# Replacements in a minibinder against a DUF1999 domain-containing protein

The target is a DUF1999 domain-containing protein.

Target sequence: MTDSTPAAAYRLLLPDDYAALAELDLAAQHELDPGFGGLPEREREGRLSTSLGALKFYERTDHSFVAVRDGAVAGMVLAQSVWQGDKPIVLVRTLLTDPALPEALRAEVYSGLLRALFKSAYDTAVYEVHFVPHRRWPLAADLGDVRRLGDYGVRYLGSREETALPG

Starting binder: MSEFDELMERLRELFEEMQEEDDPDEFFVMHVENRIPLFEYAAKEIDESDEEQWSALLDRIKKLIKELEDDLNSEDFRRRRRRRR

A model of the two together, with the target as the first chain:
Amino acid sequence: MTDSTPAAAYRLLLPDDYAALAELDLAAQHELDPGFGGLPEREREGRLSTSLGALKFYERTDHSFVAVRDGAVAGMVLAQSVWQGDKPIVLVRTLLTDPALPEALRAEVYSGLLRALFKSAYDTAVYEVHFVPHRRWPLAADLGDVRRLGDYGVRYLGSREETALPG
Amino acid sequence: MSEFDELMERLRELFEEMQEEDDPDEFFVMHVENRIPLFEYAAKEIDESDEEQWSALLDRIKKLIKELEDDLNSEDFRRRRRRRR
Repeated sequence: MTDSTPAAAYRLLLPDDYAALAELDLAAQHELDPGFGGLPEREREGRLSTSLGALKFYERTDHSFVAVRDGAVAGMVLAQSVWQGDKPIVLVRTLLTDPALPEALRAEVYSGLLRALFKSAYDTAVYEVHFVPHRRWPLAADLGDVRRLGDYGVRYLGSREETALPG
Repeated sequence: MSEFDELMERLRELFEEMQEEDDPDEFFVMHVENRIPLFEYAAKEIDESDEEQWSALLDRIKKLIKELEDDLNSEDFRRRRRRRR
């Protein structure tokens, strides 16, 4: 018997996870964007990836995983295969860890989720996984190199007036 | 006929049966419809000698077949109201 913290377990998401995943998503948005709570409701809804419909969708992609530690959700990755012309890639919609966890544990969960995802993609002959790498957490060495090809951004298009030229 | 071909034929047969039900689960229909071409692509890409990767692909197809069989045999699905169209 070792005196170590229990490791997280990684598995496909299940309907019983939905409420915890929605809470995780919300907590992570507040961490990522301190102004999140002041955004218009539709913009807040767009930032979240854990509506009932979205979770039902990702449950069946076989590329979406939950990290569970001590019986609680510690992180999630939501991903799907998408066609890039004539070949598929796996595109990560969401990759989050519980903001309440210590930094080292969050880094471990981040790598564990990606490990499960990389295996899932490979098992279906999809050899590219596209995701936004975390700025501070390197991948575990066994996961190989990640090429950083740019930054990720999001723009909310609330009305036609917001897309028009000034004047 | 390879095991892949047999499984894909079974999958398509079950999928057709699911689509003929009154008021089928549209999300599940979309899920299966999206997966079939991905399985076909994977079969073209996987090296014939890579037993591990083939086993993983076939297991995913078998899993989806099982999901379709369970859906078609469910009490809720058999009780769904028939639509006239």

All structures and binding outcomes described here are computed predictions, and none comes from an experiment.

## Y41F + A56L

What happens when binder Tyr41 loses its hydroxyl and Ala56 grows into leucine?

The mutant is predicted to bind far more weakly than the starting design. On helix 2, Phe41 still lies against target Trp83 and Pro88 but leaves Lys87. On helix 3, Leu56 meets target Asp123 as alanine did. Binder Pro37 gains contact with target Trp83, while binder Met30 loses target Phe57. The missing hydroxyl or a bulky nonpolar group beside an acid could be responsible.

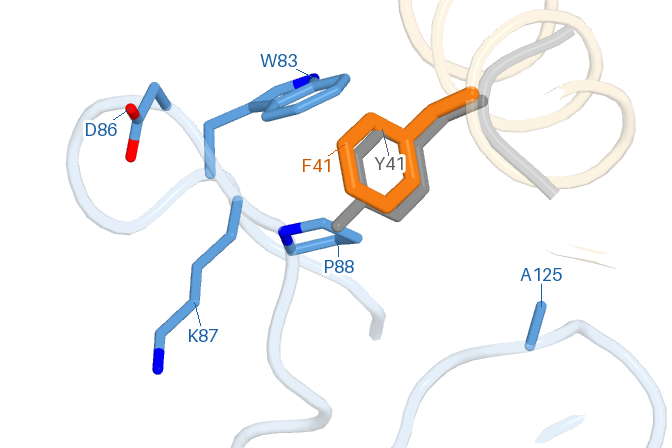
Y41F with target Trp83, Lys87 and Pro88, showing the old side chain in gray, the new in orange and target residues in blue. These views use one predicted model apiece and draw its polar contacts as dashes; the description keeps to bonds found in a majority of the models.

## F27I + R35H

How does helix 2 respond to isoleucine at 27 and histidine at 35?

Predicted binding is about the same, so the starting design stays. Phe27 only grazed target Arg60, whereas Ile27 rests against target Lys56. His35 trades arginine's salt bridge to target Asp62 for contact with Thr61. These changes may be minor, or they may cancel.

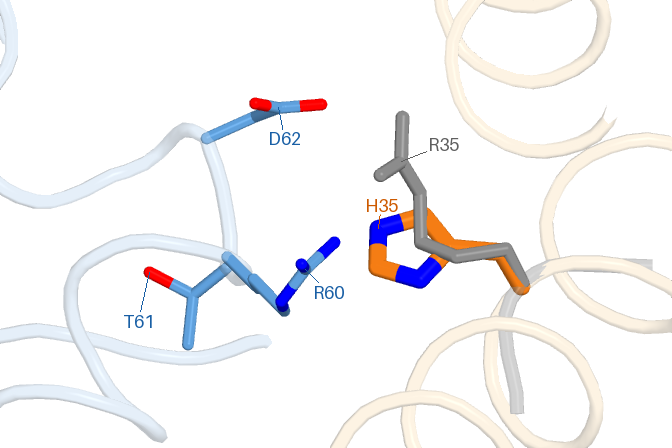
R35H with target Arg60, Thr61 and Asp62.

## F39Y + K63R

What follows from adding a hydroxyl to binder Phe39 and exchanging Lys63 for arginine?

This mutant is superior by the score and becomes the best design so far. Phe39 had no stable partner, but Tyr39 hydrogen-bonds from helix 2 to target Asp62. On helix 3, Arg63 gives up lysine's salt bridge to that same acid. Binder His31 also gains a hydrogen bond to the backbone of target Phe57. The hydroxyl plausibly helps, though neither replacement is tested alone.

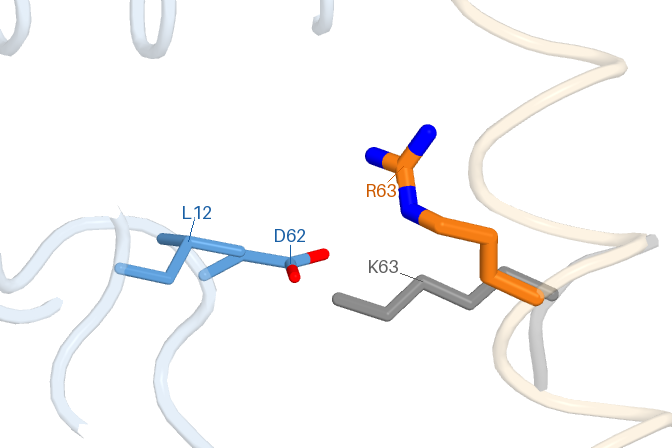
K63R with target Leu12 and Asp62.

## D50L

Can leucine stand in for Asp50 in the binder's loop?

The result is far inferior by the score. Asp50 only brushes target Tyr122, and the mutant cannot be placed reliably on the target, so contacts do not explain the loss. Aspartate often stabilizes turns and helix starts, which may be its role here.

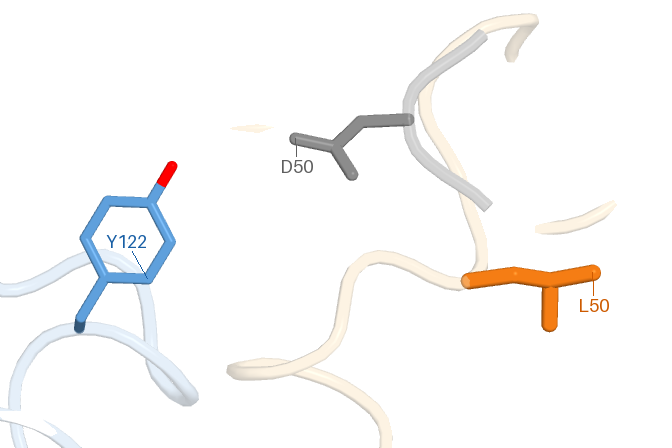
D50L laid onto the earlier design's pose, with target Tyr122.

## H31Q

What does glutamine do in place of His31 on helix 2?

It is predicted to tighten binding and is carried forward. Gln31 still nestles against target Phe57, Arg60 and Thr61, although histidine's hydrogen bonds to the target backbone disappear. Elsewhere, binder Asp25 and Glu67 form salt bridges with target Lys56 and Arg60, respectively, and binder Tyr39 settles against target Asp62. The benefit may therefore be indirect, with a flexible side chain letting other residues fit better.

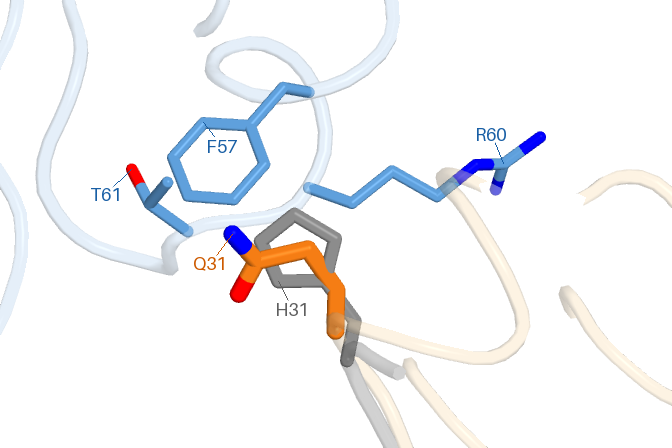
H31Q with target Phe57, Arg60 and Thr61.

## R63G + E67D

What if helix 3 loses the Arg63 side chain and Glu67 is shortened?

The score hardly moves, and neither replacement is kept. Arg63, which by now touches target Leu12, loses that contact as glycine, while Asp67 preserves the salt bridge to target Arg60. The Leu12 contact seems dispensable.

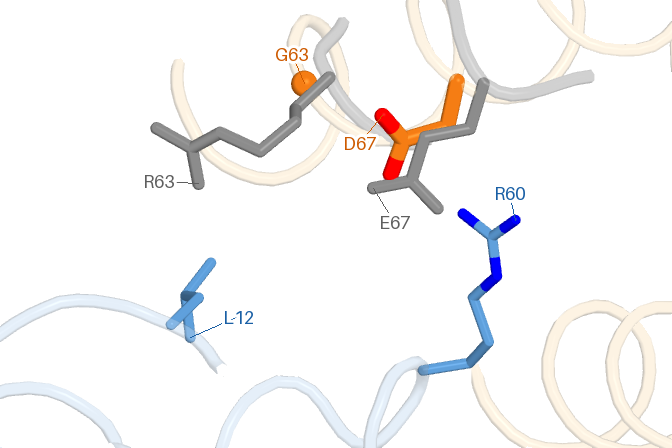
E67D and R63G with target Leu12 and Arg60.

## Q53R + A56S + E67F

How do arginine at 53, serine at 56 and phenylalanine at 67 fare together on helix 3?

Tighter binding is predicted, making this the best design so far. Arg53 keeps glutamine's hydrogen bonds to target Tyr127 and the Tyr122 backbone, and adds contact with Asp123, whose charge complements its own. Ser56 touches target Asp123 as alanine did. Phe67 exchanges a salt bridge to target Arg60 for packing against Glu59 and Arg60, whose carbon chains can support a ring.

Binder Gln31 gains hydrogen bonds to target Arg60 and the Phe57 backbone, and binder Glu45 reaches target Ala125, while binder Asp25 and Phe27 leave target Lys56. No single replacement can take the credit.

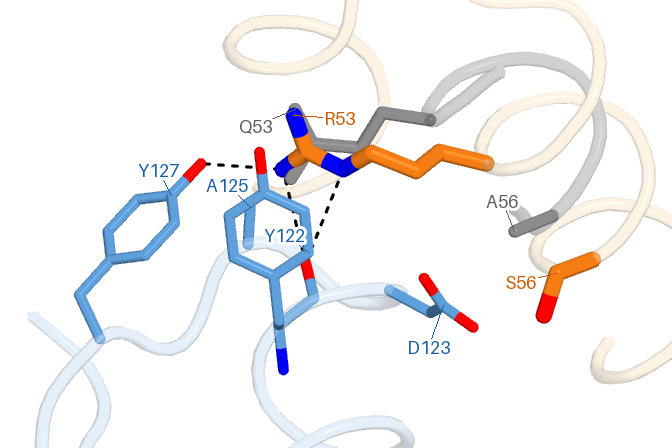
Q53R and A56S with target Tyr122, Asp123 and Tyr127.

## E6R

Does reversing the charge of Glu6 on helix 1 matter?

Predicted binding becomes far weaker. Glu6 has no lasting contact with the target, and the mutant has no trustworthy bound arrangement, so the contacts offer no explanation. A disturbed charge balance within the binder is one possibility.

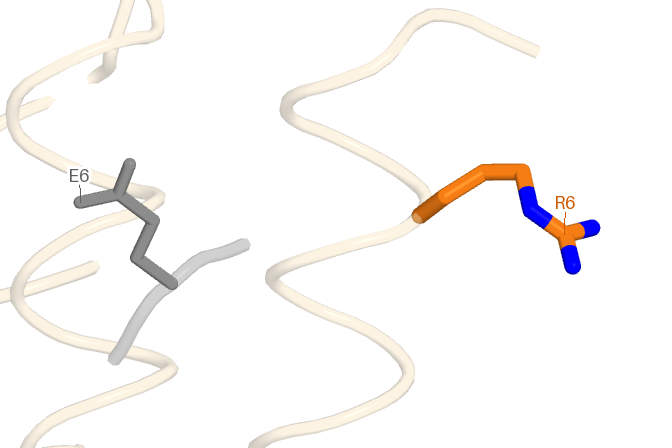
E6R laid onto the earlier design's pose.

## R35M

What is the effect of uncharged methionine in place of binder Arg35?

The mutant is about level with the best design so far and is not kept. Arg35 hydrogen-bonds to the backbone of target Arg60 and pairs with Asp62, whereas methionine only skims that loop. These polar bonds apparently add little net benefit, perhaps because water competes for them.

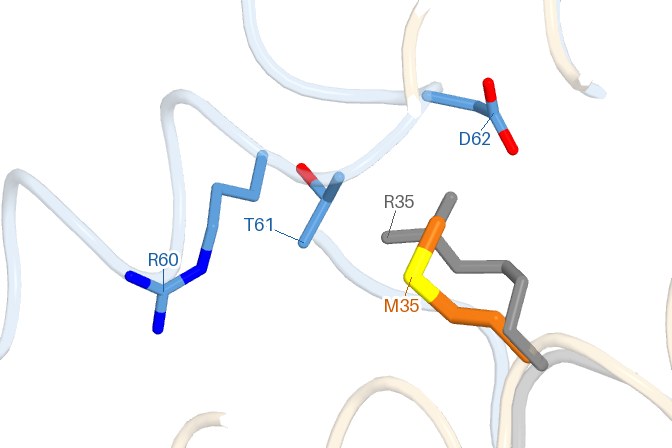
R35M with target Arg60, Thr61 and Asp62.

## N34D + P37A + E75D

What comes of aspartates at binder positions 34 and 75, with alanine replacing Pro37?

Predicted binding is essentially unchanged, and the mutant is set aside. On helix 2, Asp34 hydrogen-bonds to target Trp83, which asparagine scarcely reached, while Ala37 loses most of proline's contact with that ring. These effects may offset each other. Position 75, on helix 3, has no stable target partner either way.

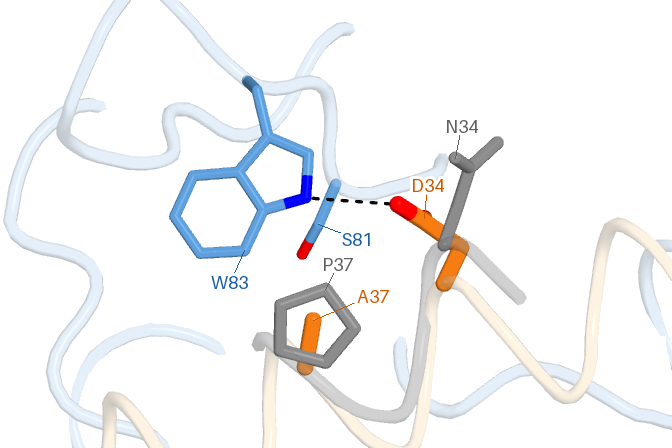
N34D and P37A with target Ser81 and Trp83.

## R35K

How does lysine compare with arginine at binder position 35?

The two are about equal by the score, so arginine stays. Lysine keeps the salt bridge to target Asp62 but not the backbone hydrogen bond. Binder Tyr39 loses its packing against target Asp62, and binder Arg60 its salt bridge to it. As with methionine, position 35 looks tolerant.

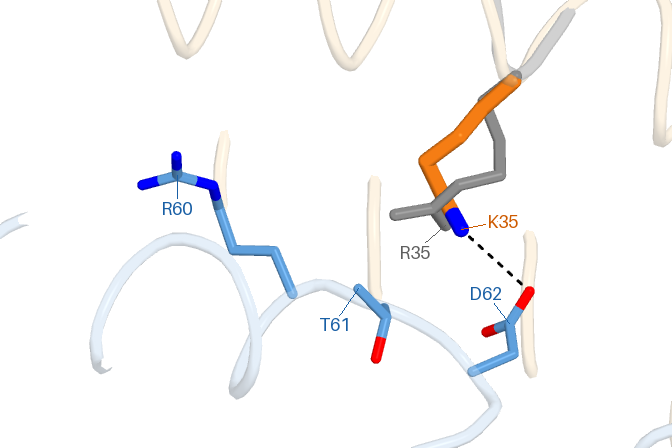
R35K with target Arg60, Thr61 and Asp62.

## Q31W

What happens when binder Gln31 becomes tryptophan?

The mutant is expected to bind more weakly. The ring lies against target Phe57, Arg60 and Thr61 without glutamine's hydrogen bonds, and binder Arg35 loses its bond to the target backbone. New contacts from binder Phe27 to target Phe57 and binder Asp71 to target Arg60 evidently do not compensate. Since histidine also trails glutamine despite making hydrogen bonds, this site may prefer a flexible side chain to a ring.

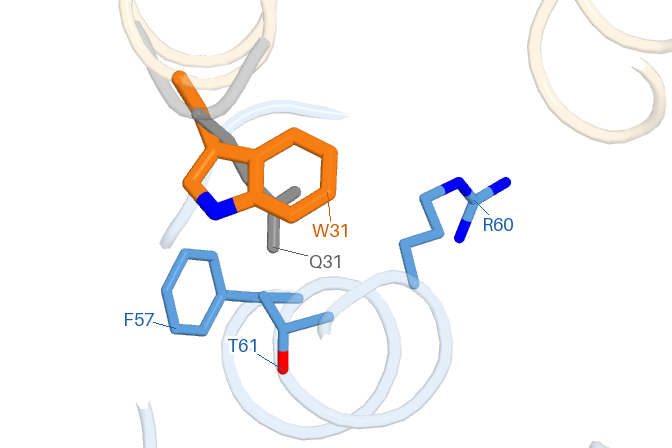
Q31W with target Phe57, Arg60 and Thr61.

## R53Y

How does tyrosine fare in place of Arg53 on helix 3?

By the score, it is far inferior. Tyr53 still touches target Tyr122 and Asp123 but lacks the hydrogen bonds to Tyr127 and the Tyr122 backbone. Glutamine and arginine both make those bonds, suggesting that packing alone is insufficient here. Binder Gln31 also loses its hydrogen bond to target Arg60, although the binder's own Arg60 gains a salt bridge to target Asp123.

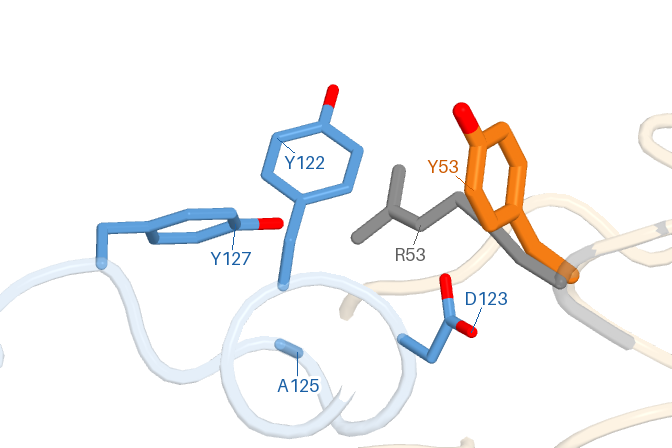
R53Y with target Tyr122, Asp123 and Tyr127.

## F27E + K62R

What do glutamate at 27 on helix 2 and arginine at 62 on helix 3 bring?

Much weaker binding is predicted. Neither original residue contacts the target steadily in the best design so far, and the mutant's placement is uncertain, leaving the cause unclear. Isoleucine at 27 was tolerated in an earlier pair, so that position may need a nonpolar group, but K62R cannot be ruled out.

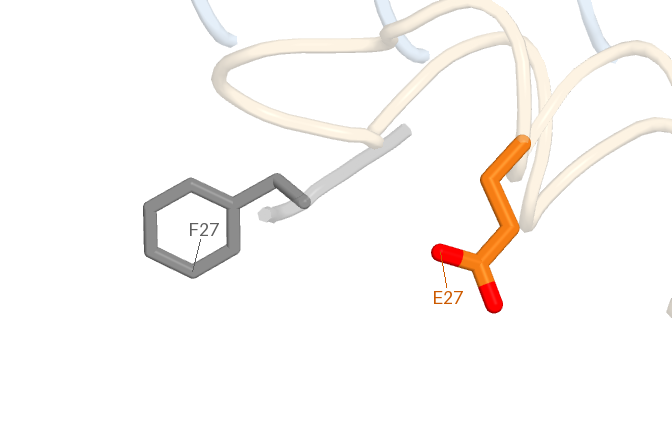
F27E laid onto the earlier design's pose.

## L38Q

Can glutamine take over from Leu38 on helix 2?

This mutant is predicted to bind far more weakly. Leu38 sits against target Ser81, Trp83 and Pro88, whereas no reliable complex emerges with glutamine. A polar amide probably suits this largely nonpolar patch poorly, since it would shed water with little in return.

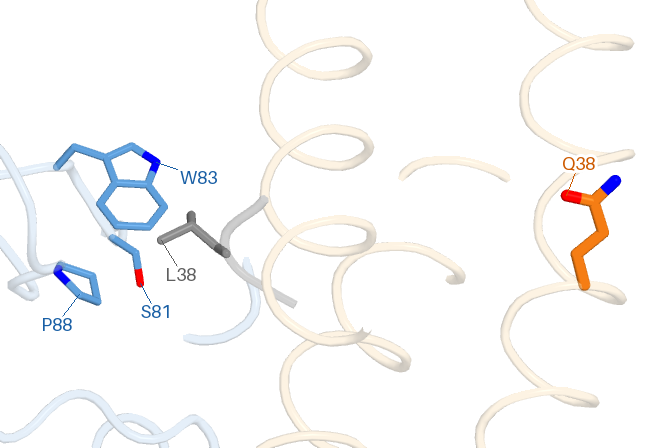
L38Q laid onto the earlier design's pose, with target Ser81, Trp83 and Pro88.

## H31Q + F39Y + Q53R + A56S + K63R + E67F

The best design overall carries these replacements and is far superior to the start by the score.

Final binder: MSEFDELMERLRELFEEMQEEDDPDEFFVMQVENRIPLYEYAAKEIDESDEERWSSLLDRIKRLIKFLEDDLNSEDFRRRRRRRR

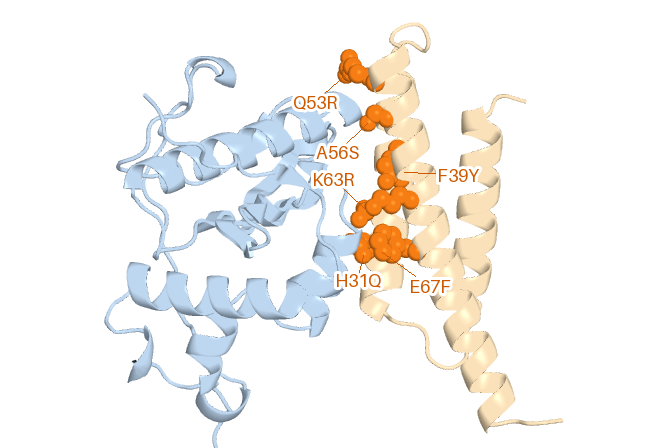
The final complex, with the target pale blue, the binder pale orange and side chains that differ from the start as orange spheres.

The predictions favor an interface built on binder helices 2 and 3. Nonpolar Leu38 and aromatic Tyr41 cover target Trp83 and Pro88, flexible Gln31 fits against target Phe57 and Arg60, and a long hydrogen-bond donor at 53 reaches target Tyr122 and Tyr127. Binder Arg60, never varied, engages target Asp62, Ser120 and Thr124. Binder Tyr39, Arg53, Ser56 and Phe67 are favored as parts of combinations, while positions 35 and 63 appear tolerant.

In the binder, the predictions disfavor rings at 31 and 53, a polar amide at 38, and the pairs Y41F + A56L and F27E + K62R. They also favor keeping Glu6 and Asp50, even though these acids make little or no contact with the target.